Client: The site I want to cover has a tryptophan at the end of a short helix, close to an exposed strand. It belongs to an FBD domain-containing protein from Ericales, and my sequence may be just one domain.

The target: MVPIFVSLLYWQKLKIFEARISPDVGCLVISQLADWCKNMTEIRLHGSVLMEREVTCLVEGLSGLKILDVCESTLSCAALGIMLDGRLKCVREINVLHCKFVGNNGEDARADYLDFRVFRDEMLEKACGMKSLKKFVHCLEGTCLHCKNRSSENK

The starting minibinder: MFVIEKERKSNNGIIVRVYDDEKEPVAIAYFDEEKGSLRIIFDPSVDDELVLEALDEIFEYVEE

Computed backbone of the complex, before any changes:
Amino acid sequence: MVPIFVSLLYWQKLKIFEARISPDVGCLVISQLADWCKNMTEIRLHGSVLMEREVTCLVEGLSGLKILDVCESTLSCAALGIMLDGRLKCVREINVLHCKFVGNNGEDARADYLDFRVFRDEMLEKACGMKSLKKFVHCLEGTCLHCKNRSSENK
Amino acid sequence: MFVIEKERKSNNGIIVRVYDDEKEPVAIAYFDEEKGSLRIIFDPSVDDELVLEALDEIFEYVEE
């Protein structure tokens, strides 16, 4: 591992981290923040790719987070389930607006209408079950123009 | 090899600018010491290997 975060020993004061991080860097960055930035309350990773591994690092290592904002990112469906499984005991806001959701096979979760409805309903139910969560920002309904335009451009 | 410029913009604000050896921008980081807030913006053309190297440089120079 590269000594990317050696100076993080001095970052005990870091509370808010915001960056746009590529897929291969995400778990490394999250792990280092979790190891060294114990007072972290807010993470914003816009336009990132977050799979089960990255999100597991988040919920296990930064369980004191109050705000998790990953808008315009690519998320696995399982990763969203992990975000909402209750391990983030202090989280007040989760933002997944305009995210692309991918299934187990890497397929766009929005491609199958019935399967996506099941996924949507499950995630909304999990979010409602989180007592600390006051704000869940999303476009899981099938009417988001931003997400529809993204699908057209990719195809 | 990166070229790093560090500048104090206010009582609590530090800006770190990262350039490659061709003087092309790689990243800019805004650190707010009072809030404990670090915001990093990478140039869209920077690939993953450069992101990791730039992160290391930014953290090394954003101190105290």

Consultant: Every structure and outcome here is computed, and none comes from a binding measurement. Initially, the binder's Phe31, Leu38, Phe59 and Val62 gather around that tryptophan, the target's Trp11. The binder's fourth strand pairs with target Lys15, Ile16 and Glu18, while its helix reaches target Ile4, Phe5 and Val25.

Client: Round one mutates the binder with R39N, I40E, F42M and D56K. What happens?

Consultant: It is much less likely to bind, by the model, and has no reliable placement. Binder Ile40 originally rests against target Phe17 and bonds to Glu18 through the backbone. A charge beside that aromatic ring may be costly, though the mutations cannot be separated.

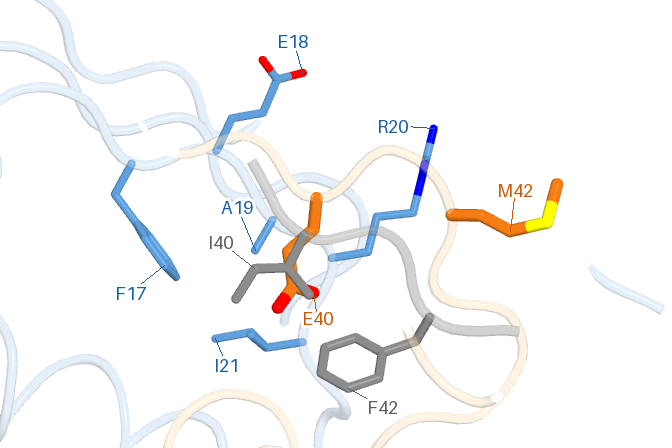
I40E and F42M near target Phe17, Glu18 and Arg20, with old side chains gray, new ones orange and target residues blue. The close-ups each come from a single predicted structure, whose polar contacts are dashed; a bond that most other predictions lack is treated as absent in the text.

Client: What about K35R, L55K and V62A?

Consultant: The predicted chance of binding falls, and the docking becomes uncertain. Binder Leu55 starts at the fringe of target Ile4 and Val29, and Val62 against Trp11. Lysine may fit poorly among those greasy neighbours.

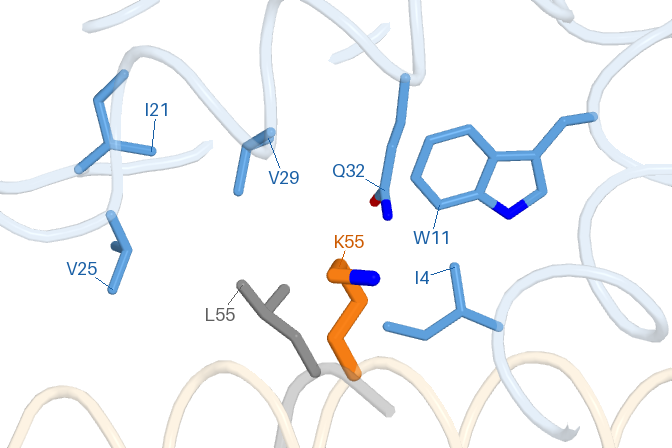
L55K with target Ile4, Val25 and Val29.

Client: And S37Y with L38K?

Consultant: Binding becomes far less likely, with no dependable predicted complex. In the running best, Ser37 meets target Ile16 and Leu38 nestles against target Trp11 and Phe17. Burying lysine between those rings is a plausible problem, although the bulky tyrosine could contribute.

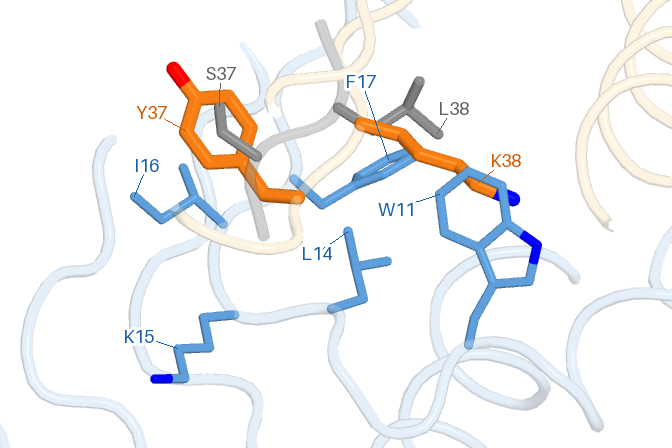
L38K and S37Y overlaid on the earlier pose, by target Trp11, Ile16 and Phe17.

Client: How do K35E, L55T and F59H fare?

Consultant: The model finds this variant less likely to bind and cannot place it firmly. Binder Phe59 normally spans target Phe5, Leu8 and Trp11. Histidine there and threonine at 55 make the helix face more polar, perhaps too polar for that patch.

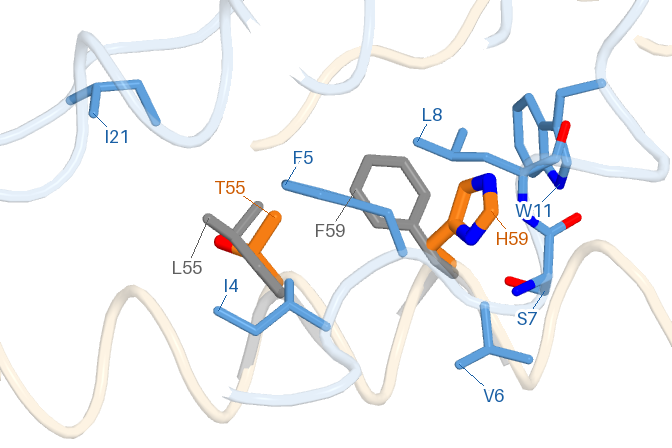
F59H and L55T overlaid on the earlier pose, by target Phe5, Leu8 and Trp11.

Client: Suppose we take K35M, L38Y, D48K and L52H.

Consultant: The modelled likelihood of binding drops steeply, leaving no trustworthy arrangement. The binder gives up Asp48, which hydrogen-bonds to target Ser22, and two leucines from hydrophobic spots, including Leu52 against target Ile4 and Val25. Any of these could matter.

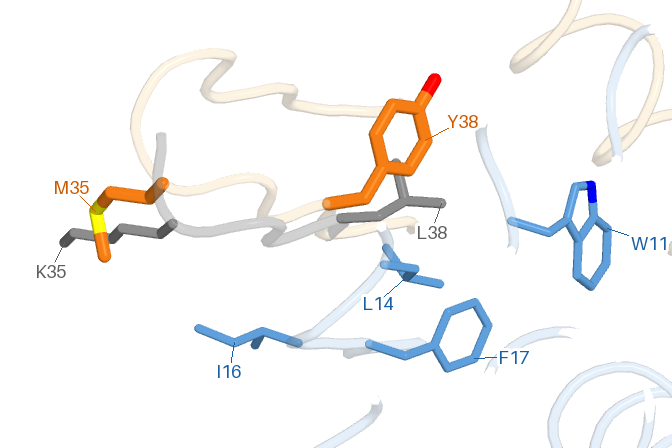
L38Y and K35M near target Trp11, Ile16 and Phe17.

Client: What do E7Q and D56R do?

Consultant: They leave the predicted chance of binding about level. Binder position 7 makes no lasting contact either way. Arg56 only grazes target Ile4, which aspartate lay against, while binder Leu52 picks up target Leu28. We keep the starting design.

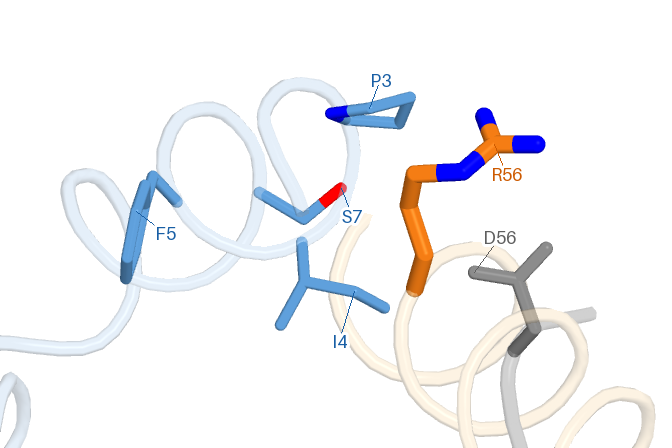
D56R beside target Ile4 and Phe5.

Client: Next, R39D, D48E and V51A?

Consultant: That binder is less likely to bind, by the model. Replacing Arg39 with aspartate puts a negative charge beside target Glu18, suggesting repulsion. The binder also shifts: Glu48 trades the hydrogen bond to target Ser22 for contact with Val25 and Leu28, and Ala51 settles against Val25.

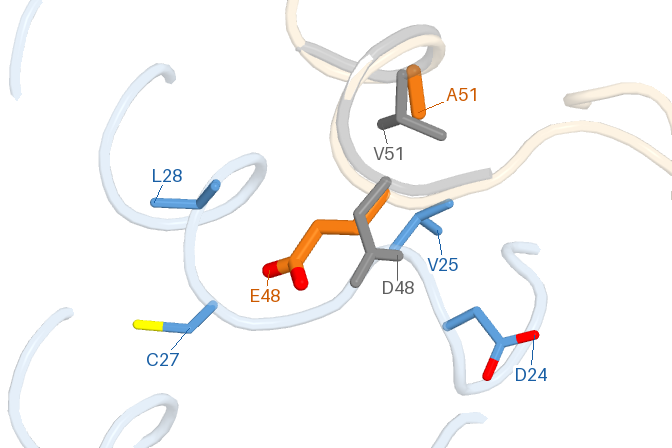
D48E and V51A near target Asp24, Val25 and Leu28, with the old binder overlaid on the new pose.

Client: How about D56I with E60N?

Consultant: Binding is predicted to be about as likely as before. Both binder positions 56 and 52 lose target Ile4, and position 60 still just brushes Ser7. Those Ile4 contacts appear dispensable.

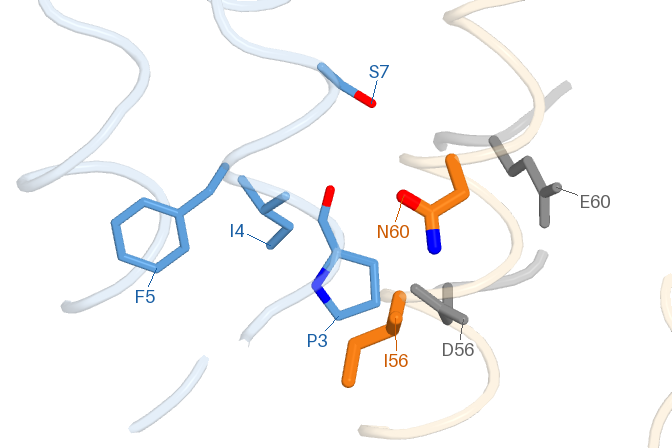
D56I and E60N near target Ile4 and Ser7.

Client: And G36D, L38W and R39W?

Consultant: These make binding less likely in the model, with no clear docking. All three sit on the binder's pairing strand, where Gly36 and Leu38 bond to the target backbone. Tryptophan at 38 may crowd target Trp11 and Phe17, though that is not tested alone.

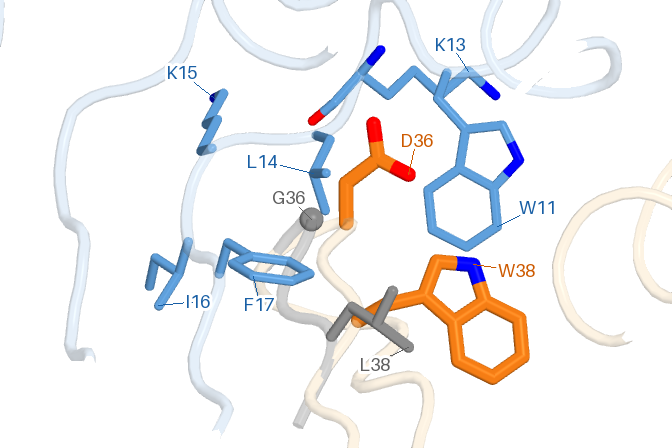
L38W and G36D overlaid on the earlier pose, by target Trp11, Lys15 and Phe17.

Client: What follows from D48E and E60S?

Consultant: There is no real change in the computed odds of binding. Binder Glu48 loses the bond to target Ser22 and gains Val25, but remains near the like-charged Asp24. Ser60 lets go of target Ser7. The starting design stays.

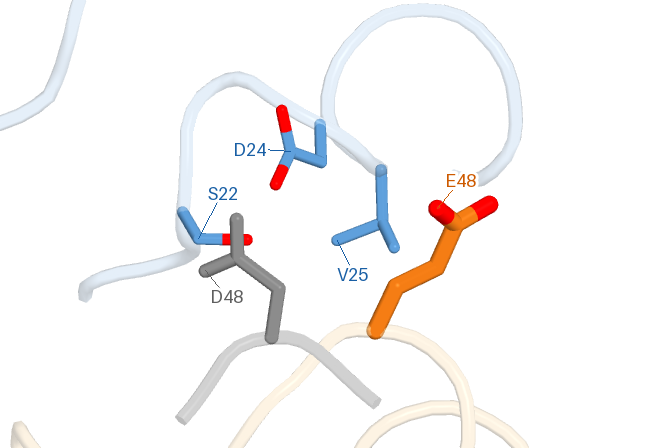
D48E with target Ser22, Asp24 and Val25.

Client: What about I40V and L52I?

Consultant: The model rates this binder much more likely to bind, making it the running best. Val40 keeps its backbone bond to target Glu18 but no longer leans on Phe17. Ile52 exchanges target Ile4 for Phe5 and Leu28, retaining Val25, and binder Asp56 also reaches Phe5. These small changes in hydrophobic shape may seat the helix better, but the credit belongs to the pair.

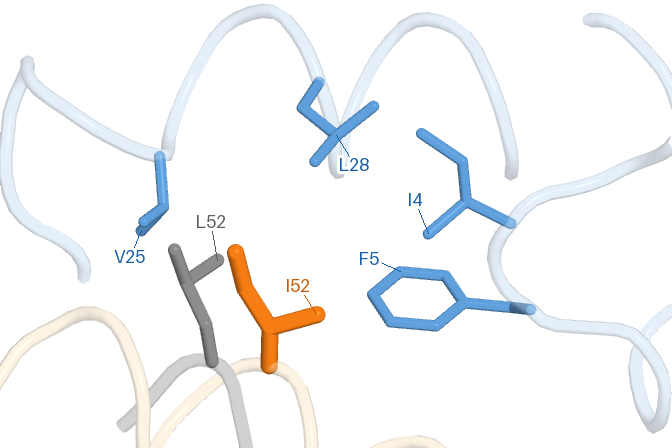
L52I among target Ile4, Phe5, Val25 and Leu28.

Client: On that design, S37A and F59M?

Consultant: Predicted binding becomes less likely. Ala37 touches target Ile16 as serine does. Met59 holds target Trp11 and finds Tyr10, but abandons Phe5, Leu8 and Phe17, while binder Phe31 and Val62 lose Trp11. The flexible chain may fill this hollow less well than a ring.

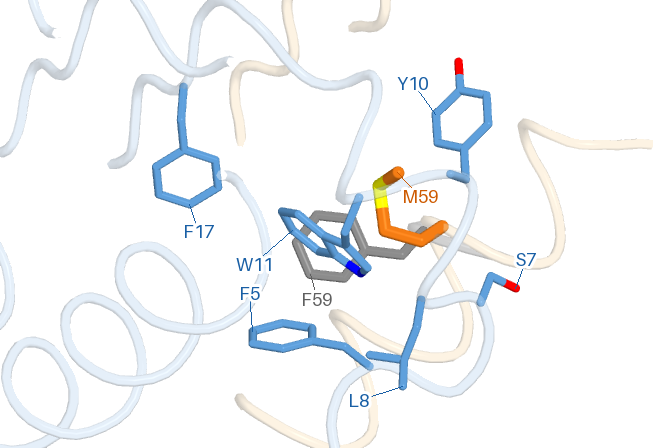
F59M with target Phe5, Leu8, Tyr10 and Trp11.

Client: And K35R, D48S and F59M together?

Consultant: They leave it far less likely to bind, by the model, and the binder moves. Arg35 stays peripheral, Ser48 lacks the bond to target Ser22, and Met59 again favors Tyr10 and Trp11. Binder Ile52 and Leu55 both slip off target Phe5, which may explain part of the drop.

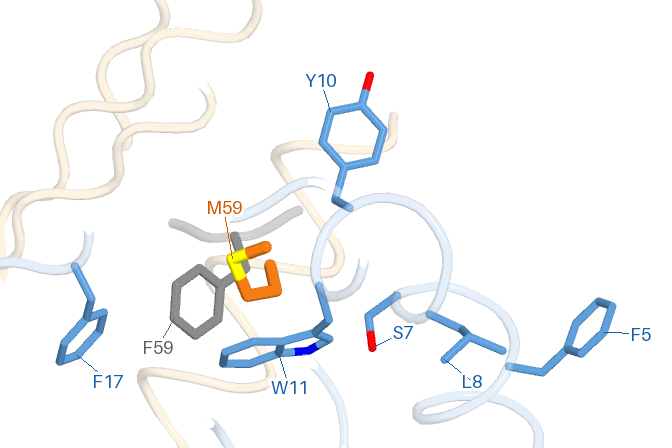
F59M near target Phe5, Tyr10, Trp11 and Phe17.

Client: How do G36Q, D56R and V62A compare?

Consultant: Modelled binding is more likely, and all three carry forward. Gln36 preserves glycine's backbone bonds and adds a side chain along target Lys13, Leu14 and Lys15. Arg56 keeps target Phe5 but loses a hydrogen bond to Ser7, and Ala62 still meets Trp11. Binder Phe59 gains a backbone hydrogen bond with Trp11 while releasing Phe17. The extra coverage from glutamine is a plausible, unproven cause.

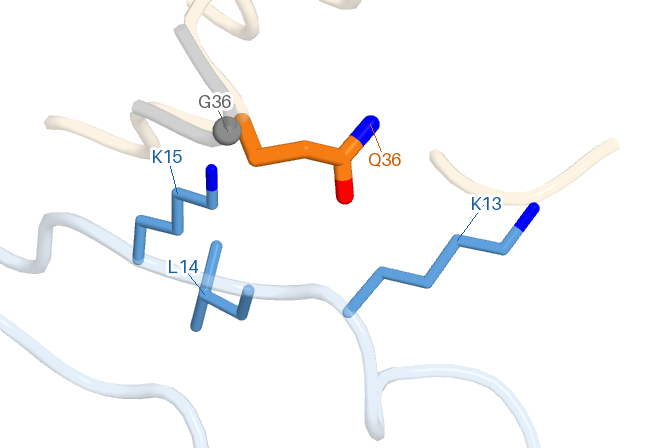
G36Q alongside target Lys13, Leu14 and Lys15.

Client: Then Q36E, L38H, I52W and F59V?

Consultant: The chance of binding plunges in the model, and no convincing complex emerges. Binder Leu38, Ile52 and Phe59 cover much of the target's hydrophobic surface. Making them respectively more polar, larger and smaller probably spoils the fit.

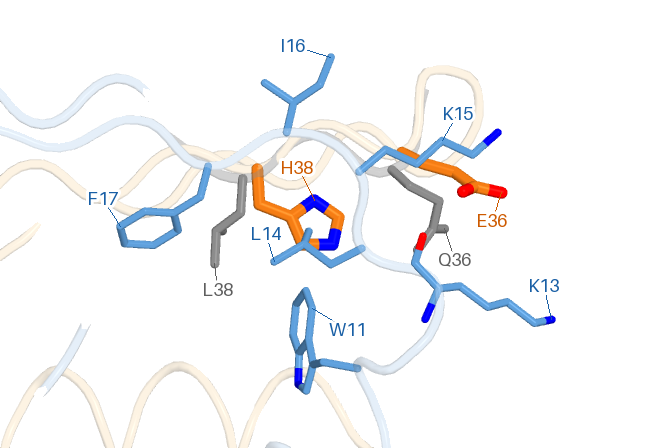
L38H and Q36E overlaid on the earlier pose, by target Trp11, Lys15 and Phe17.

Client: What of S37A, V51Q, Y61K and E63A?

Consultant: This version is predicted to be more likely to bind and becomes the running best. Ala37 retains target Ile16, and Ala63 retains Trp11. Gln51 only skims target Ile21, Ser22 and Val25, whereas valine sat against Val25, and position 61 remains out of steady contact. The contacts do not explain the gain.

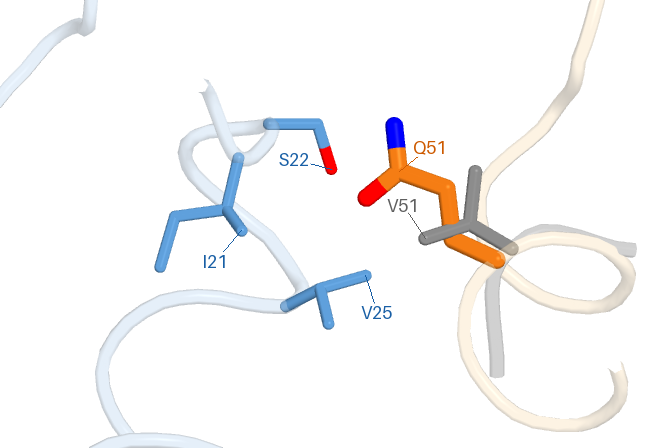
V51Q near target Ile21, Ser22 and Val25.

Client: Now F31K, K35V, I52Y and L55Y?

Consultant: Less likely to bind, says the model. Yet Tyr52 adds target Ile4, and Tyr55 extends from target Phe5 to Phe17, Ala19, Val25 and Val29, with a hydrogen bond to the Arg20 backbone. Lys31 still meets target Trp11, though without an aromatic ring. More contact need not mean a better fit.

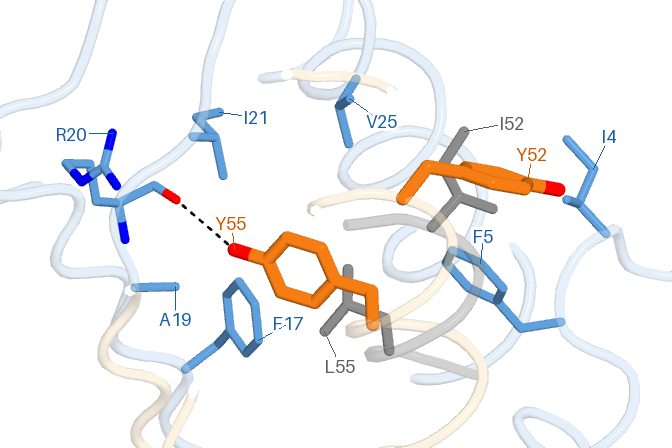
L55Y and I52Y among target Phe5, Phe17, Arg20 and Val25.

Client: And K35W, I52Y, L55Y and R56I?

Consultant: The computed likelihood of binding goes down here too. The tyrosines spread similarly, Trp35 stays marginal, and Ile56 loses arginine's hydrogen bond to the target's Ile4 backbone. Binder Phe31 is intact this time, so suspicion falls on the shared tyrosines, perhaps too bulky together.

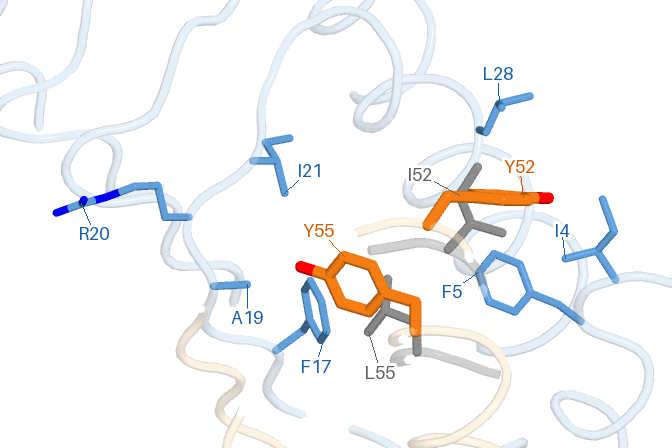
I52Y and L55Y near target Ile4, Phe5, Phe17 and Leu28.

Client: What about just K35R and F59M?

Consultant: By the model, binding is about equally likely, so the running best stands. Arg35 hardly reaches the target. Met59 drops target Phe5 and Leu8 but keeps Trp11 and gains Trp36, while binder Phe31 and Leu38 pick up target Leu14. Methionine's cost therefore seems to depend on its surroundings.

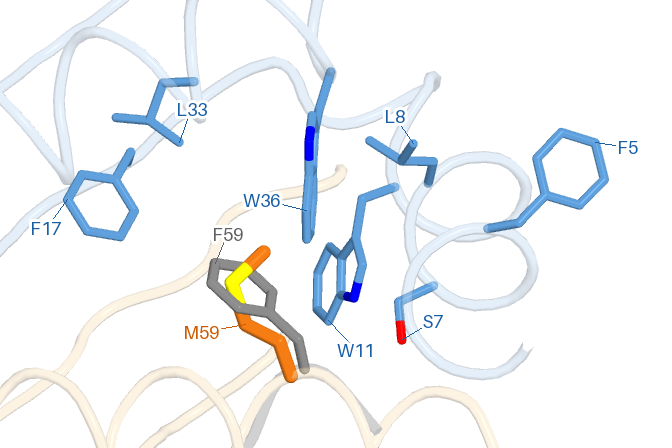
F59M with target Phe5, Leu8, Trp11 and Trp36.

Client: Which design is best overall?

Consultant: The one from round sixteen, which also carries the mutations of rounds eleven and fourteen. It has a confidently predicted interface and is far more likely to bind than the start, by the model.

Its sequence: MFVIEKERKSNNGIIVRVYDDEKEPVAIAYFDEEKQALRVIFDPSVDDELQIEALREIFEKAAE

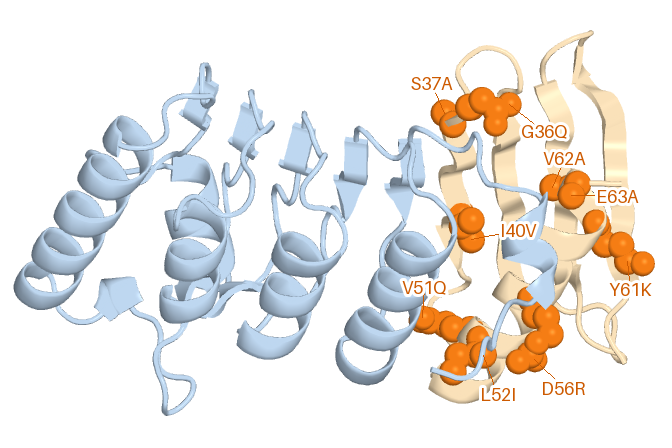
The final complex, with the target pale blue, the binder pale orange and side chains that differ from the start as orange spheres.

Client: So what does this target want?

Consultant: The predictions favor a binder strand paired with target Lys15, Ile16 and Glu18 through positions 36, 38 and 40. Glutamine suits 36, leucine 38 and valine 40, with Arg39 forming a salt bridge to target Glu18.

Around target Trp11, they favor binder Phe31, Leu38 and Phe59, with alanine sufficient at 62 and 63. Along the helix, binder Ile52, Leu55 and Arg56 cover target Phe5, Ile52 also reaches Val25 and Leu28, and Asp48 bonds to Ser22.

They lean against charged or ring-bearing replacements at binder position 38, acids at 39 or 40, polar residues at 55 or 59, and paired tyrosines at 52 and 55. Those warnings come from combined mutations, so each individual assignment remains an inference.